# Substitutions in a minibinder against FabZ

The target is the 3-hydroxyacyl-[acyl-carrier-protein] dehydratase FabZ from Vibrio atlanticus.

Target sequence: MTTEQTTMNITEIQELLPHRYPFLMVDRVTSFEKEKTLTAIKNVSVNEPQFTGHFPQLPVFPGVLILEAMAQATGLLAFKSFGAPSGNELYYFASVDKAKFRKPVVPGDQLVIEVEFLKERRGIASFNGVAKVDGVVVCSAELKCARREF

Starting binder sequence: SEEAEEIKRRIERLANRLLPLILKIMKLNSDLGEKDSVKASFIIERYYNLKPDAERSDDLEKVEREFKKLFKEAEELYKEFVKEKKELENQ

Predicted starting complex, target first:
Amino acid sequence: MTTEQTTMNITEIQELLPHRYPFLMVDRVTSFEKEKTLTAIKNVSVNEPQFTGHFPQLPVFPGVLILEAMAQATGLLAFKSFGAPSGNELYYFASVDKAKFRKPVVPGDQLVIEVEFLKERRGIASFNGVAKVDGVVVCSAELKCARREF
Amino acid sequence: SEEAEEIKRRIERLANRLLPLILKIMKLNSDLGEKDSVKASFIIERYYNLKPDAERSDDLEKVEREFKKLFKEAEELYKEFVKEKKELENQ
């Protein structure tokens, strides 16, 4: 008997993540394996708020938002694997190591974000994150997230 | 209480000022070739971790202190990036 869904639409994502416009990055979860991996997508469109102002000739999707998409994907993997934070818990981004930006991302690209749970120690969960466009790695990083009571 | 509502209003004003500052930091970071995308991302994440607390926390003074600290960190990063952009333009 299957006990869990392997995909999520935006409404389901919004139930788990506190992020909203303009920094909610994950549009859809496309696969999920409990305590192991999650794959999500972010569709990059030309009319997003970070492209207004003085990006007139060459709109490039900021690396900050690629890292944000990875962080949000790790949160979804953690919440679906280990439960969402209770009313007195915070889930937060503890560190990022070895962040590499390999290729620019532009409007029309679909970011495919793959995160892999590695281990959890003393309330700190570690992940690998990779973002791809058309099967080519555009960003990679190691991420750590924590749950803390407050 | 009236005290709690006053603190919530101060927090809301800080949050409203912080969001445009984050967008400016993101643009400057991109103009500088992704100078410090990790630090900019942490500011975004802390912003969203603190916003729910403004509605729910038993210790709103702590939440306000954390927003003020975040605002200062963002201002420092913004000033650093502005200085670096001006230096690059003068080369």

All structures here are computer models, and every effect on binding is predicted from them rather than measured.

## Step 1: D to L at position 53

In the starting design, our first template, D53 sits in helix 2 of the binder and only grazes the target's L90 and F150. With leucine in its place, predicted affinity rises sharply, and this variant becomes the template.

L53 rests against both target residues. Nearby, the binder's L50 meets F150, its P52 meets the target's P18, and its K62 forms a hydrogen bond to the F150 backbone. A nonpolar side chain probably suits this hydrophobic patch better than a carboxylate, which is costly to remove from water.

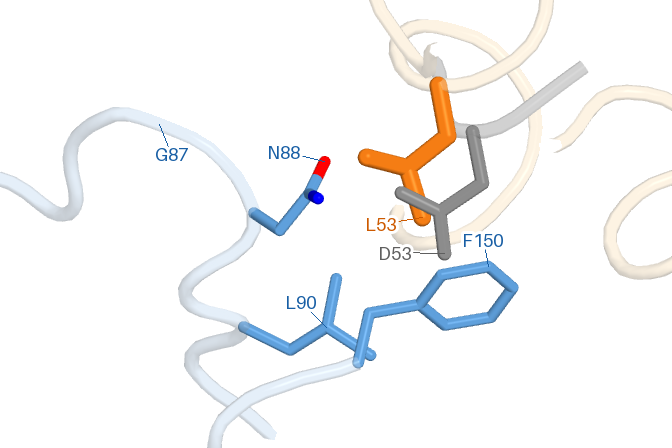
D to L at binder position 53, with the old side chain in gray, the new one in orange and target residues, including L90 and F150, in blue. In every panel, a dashed line is a polar contact in that particular model; the description keeps to bonds found in a majority of the models.

## Step 2: E to R at position 45

The binder's E45, in helix 2, hydrogen-bonds to the target's H19 and lies against F93 and the similarly charged E68. Arginine comes out far behind in the prediction, so E45 stays.

R45 still touches F93 and bonds to the backbone of the target's A71, but it loses H19 and forms no salt bridge with E68. The link to H19 may be worth more than relief from charge repulsion.

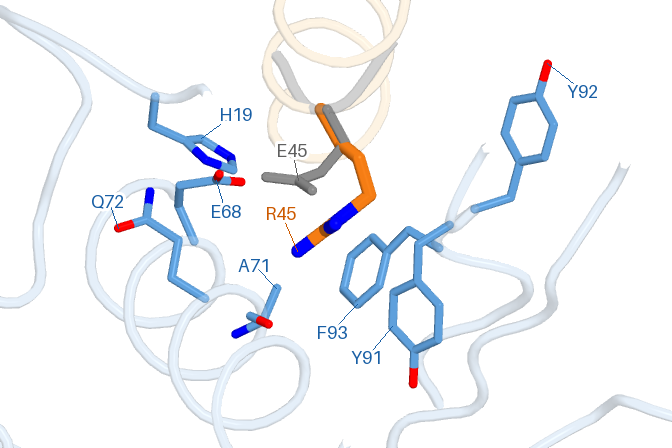
E to R at binder position 45, with the target's H19, E68, A71 and F93.

## Step 3: M to F at position 26

From helix 1, the binder's M26 reaches the target's F23, Q50, P62, V64 and L65. Phenylalanine is predicted to be very damaging, and the template is unchanged.

The ring keeps F23, V64 and L65 but gives up Q50 and P62, although the binder's S30 now touches P62. E45 also loses some contact with the target's H19. A rigid, bulky ring probably fits this mostly hydrophobic site less well than flexible methionine.

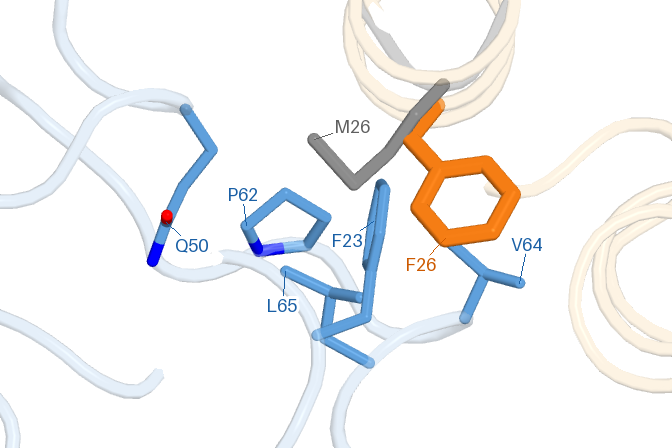
M to F at binder position 26, among the target's F23, Q50, P62, V64 and L65.

## Step 4: S to K at position 41

S41, in the binder's helix 2, makes a hydrogen bond to the target's E68. When lysine replaces it, predicted affinity falls steeply, and serine is retained.

K41 forms a salt bridge with E68 and touches the target's L67 and V96. However, the binder's E45 leaves H19 and bonds to the target's F93 backbone instead. That rearrangement, or the cost of partly burying a charge, may outweigh the new salt bridge.

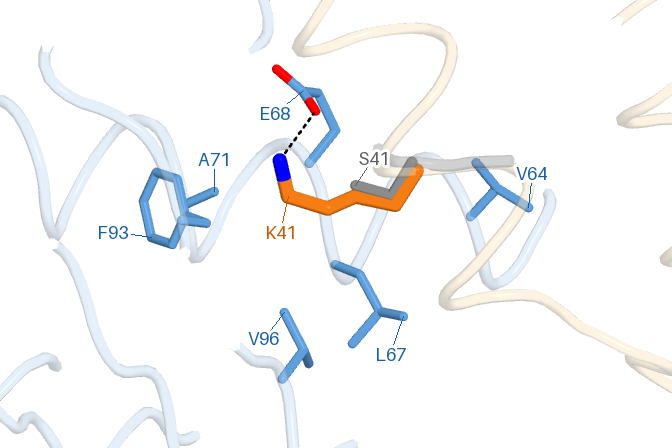
S to K at binder position 41, near the target's L67, E68 and V96.

## Step 5: P to R at position 52

The binder's P52 lies within helix 2, against the target's P18. Arginine is predicted to be advantageous and joins the template.

R52 preserves the P18 contact and adds a hydrogen bond to the backbone of the target's L16. The binder's N49 and L53 gain contacts with L90 and N88 respectively, while its R56 switches its hydrogen bond from the target's G87 backbone to that of P85. The benefit could come from these contacts, from removing a proline that strains the helix, or from both.

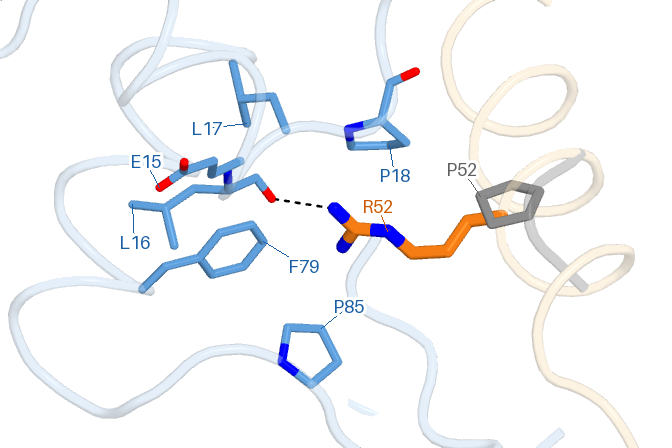
P to R at binder position 52, beside the target's L16, P18 and P85.

## Step 6: S to F at position 41

This substitution exchanges the binder's S41, and its hydrogen bond to the target's E68, for an aromatic ring. Predicted affinity hardly moves, and the template keeps serine.

F41 presses against the target's L67, E68, A71, F93 and V96, while the binder's E45 and Y48 lose some of their packing. The gains and losses plausibly cancel. Since a ring is accommodated, size alone is unlikely to explain the result with lysine.

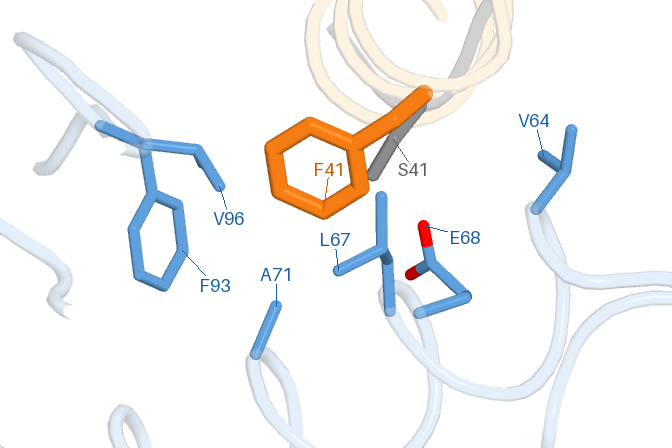
S to F at binder position 41, with the target's L67, E68, A71, F93 and V96.

## Step 7: I to P at position 44

I44, in the middle of the binder's helix 2, contacts the target's F23 and E68. The proline variant lands far behind in the prediction and is set aside.

P44 touches only F23. Contacts also shift along the binder's helix 1, where L23 moves from the target's P22 and F23 to P49 and Q50. Proline lacks the amide hydrogen needed for a helical hydrogen bond, so it probably distorts helix 2 and alters how the binder sits.

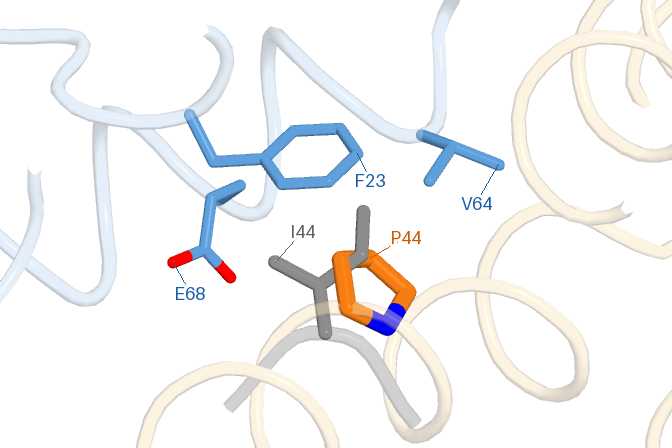
I to P at binder position 44, near the target's F23, V64 and E68.

## Step 8: L to M at position 19

In helix 1, the binder's L19 leans on the target's P22 and F23. Methionine is predicted to be tolerated, with no clear gain, so leucine remains.

M19 covers the same two residues, with minor contact changes elsewhere in the helix. Either hydrophobic side chain seems adequate for this patch.

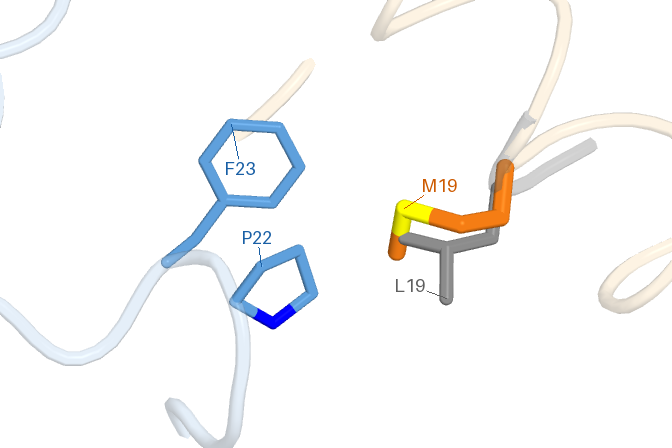
L to M at binder position 19, next to the target's P22 and F23.

## Step 9: M to V at position 26

In the current template, the binder's M26 touches the target's F23, P62, V64 and L65. Valine comes out ahead in the prediction and is carried forward.

V26 holds all of those partners. The binder's L23 trades the target's P22 for P49 and Q50, and its N29 reaches V64. Together with the phenylalanine result, this suggests that a compact hydrophobic residue lets helix 1 settle more comfortably against the target.

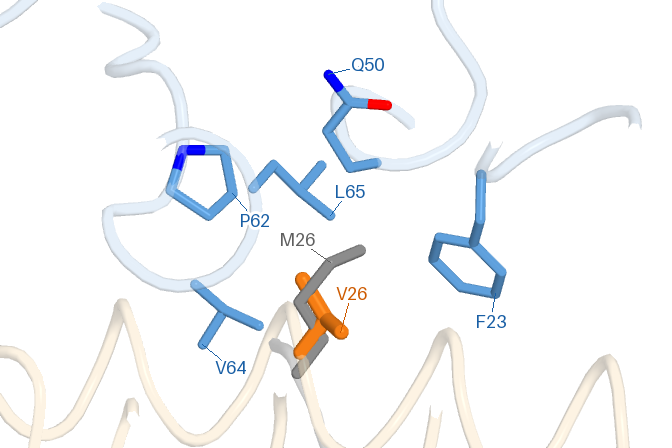
M to V at binder position 26, with the target's F23, P62, V64 and L65.

## Step 10: L to A at position 23

The binder's L23, in helix 1, now contacts the target's F23, P49 and Q50. Trimming it to alanine leaves predicted affinity about level, and the template keeps leucine.

A23 only brushes F23, and the binder's K27 no longer lies against Q50. The contacts do not explain why these losses cost so little.

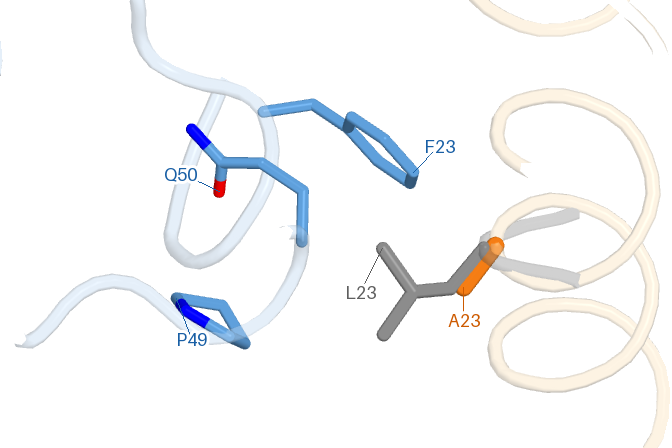
L to A at binder position 23, near the target's F23, P49 and Q50.

## Step 11: S to T at position 30

S30, late in the binder's helix 1, touches the target's P62. Threonine ties with the template in the prediction and is not adopted.

T30 also touches P62, while the binder's E34 loses a hydrogen bond to the target's V64 backbone. The added methyl group finds no new partner, which may be why it brings no benefit.

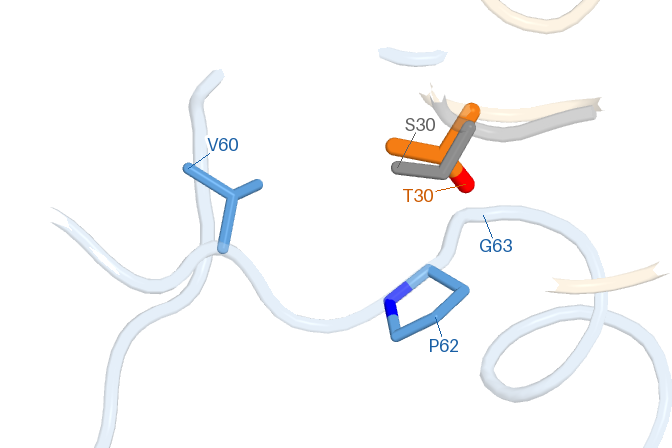
S to T at binder position 30, beside the target's V60, P62 and G63.

## Step 12: S to A at position 37

The binder's S37, early in helix 2, sits against the target's V64 and F101. The prediction treats alanine as neutral, so serine stays.

A37 makes the same contacts, and no others change. The serine hydroxyl appears to contribute little here.

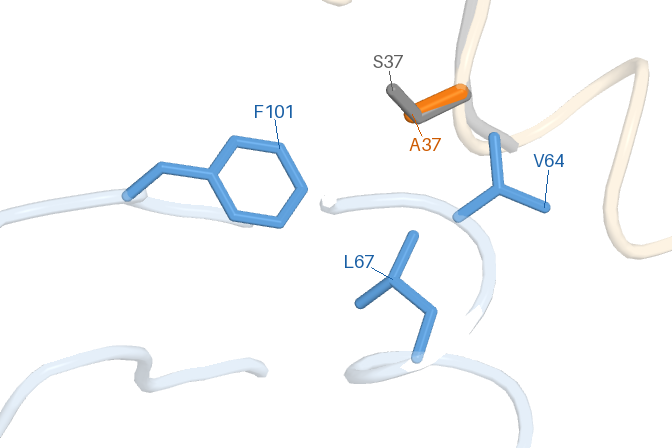
S to A at binder position 37, with the target's V64, L67 and F101.

## Step 13: I to V at position 44

This substitution shortens the binder's I44, which lies against the target's F23 and E68, by one carbon. It is predicted to be tolerated, without displacing the template.

V44 still reaches both partners. A modest loss of size seems harmless, supporting the idea that proline's effect comes largely through the backbone.

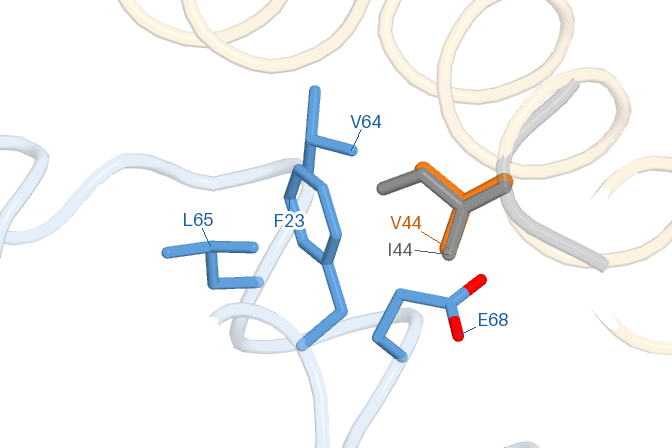
I to V at binder position 44, near the target's F23 and E68.

## Step 14: E to N at position 45

Here a shorter, neutral amide replaces the binder's E45, which bonds to the target's H19 and contacts E68 and F93. Predicted affinity falls, and glutamate is kept.

N45 retains only F93, and the binder's V26 loses contact with the target's V64. Both arginine and asparagine remove the like charge near E68, and both lose H19. The likely lesson is that reaching H19 matters more than avoiding that repulsion.

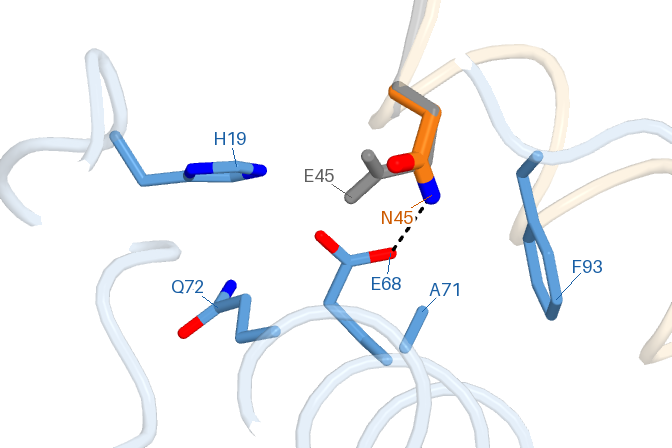
E to N at binder position 45, with the target's H19, E68 and F93.

## Step 15: S to F at position 41, alongside V26

Phenylalanine again replaces the binder's S41, the hydrogen-bond partner of the target's E68, this time in a template carrying V26. The two designs come out about even in the prediction, and serine remains.

The ring meets the target's L67, E68, A71, F93 and V96 as before. The binder's E45 loses packing against H19, and its Y48 against R20, so the added contact may again be offset by disturbed neighbours.

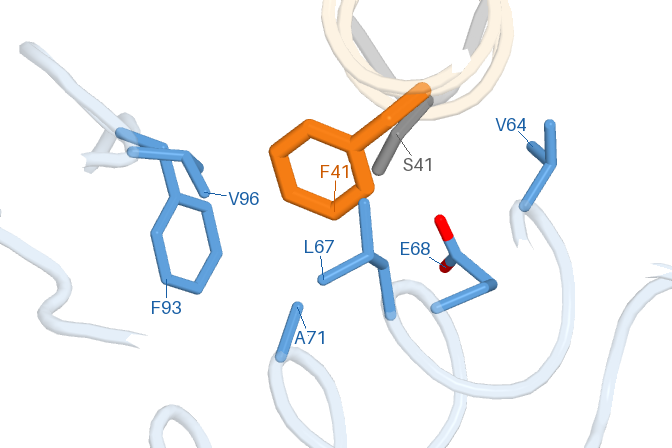
S to F at binder position 41 in the V26 template, among the target's L67, E68, A71, F93 and V96.

## The final design

The best design is the template from step 9, which combines D to L at position 53, P to R at position 52 and M to V at position 26. Its predicted affinity is far above that of the starting design, and its interface is modelled with confidence.

Final binder sequence: SEEAEEIKRRIERLANRLLPLILKIVKLNSDLGEKDSVKASFIIERYYNLKRLAERSDDLEKVEREFKKLFKEAEELYKEFVKEKKELENQ

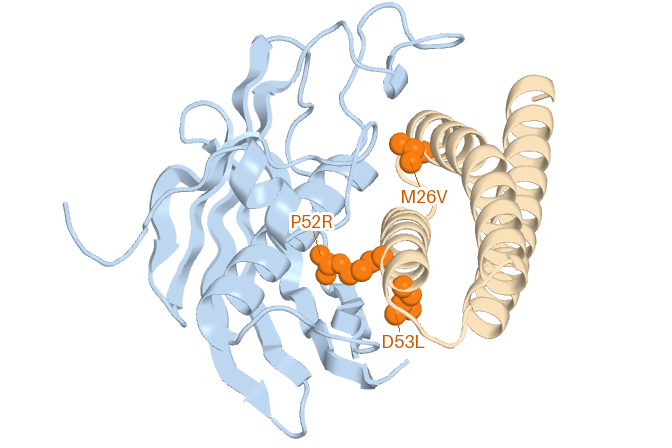
The final complex, with the target in pale blue, the binder in pale orange and the side chains that differ from the start as orange spheres.

## What this target wants from a binder

The predictions favor hydrophobic cover for two regions of the target. Binder positions 19, 22, 23, 26, 44 and 48 surround the target's F23. Position 26, which also meets P62, V64 and L65, does best with compact valine, whereas methionine at 19, alanine at 23 and valine at 44 are each tolerated. At the target's L90 and F150, leucine at binder position 53 is strongly preferred to aspartate. Next to it, arginine is preferred to proline at 52, although its bond to the target's L16 is absent from the final model.

Between these regions, the predictions favor glutamate at binder position 45, bonded to the target's H19 despite the nearby E68. Position 41 accepts either serine or phenylalanine, and the small residues tried at 30 and 37 serve about equally well.

The models argue against proline within helix 2, phenylalanine at 26, lysine at 41 and replacements at 45 that give up H19. A new salt bridge or broader packing at one position does not ensure higher predicted affinity, so check what the neighbouring residues lose in exchange.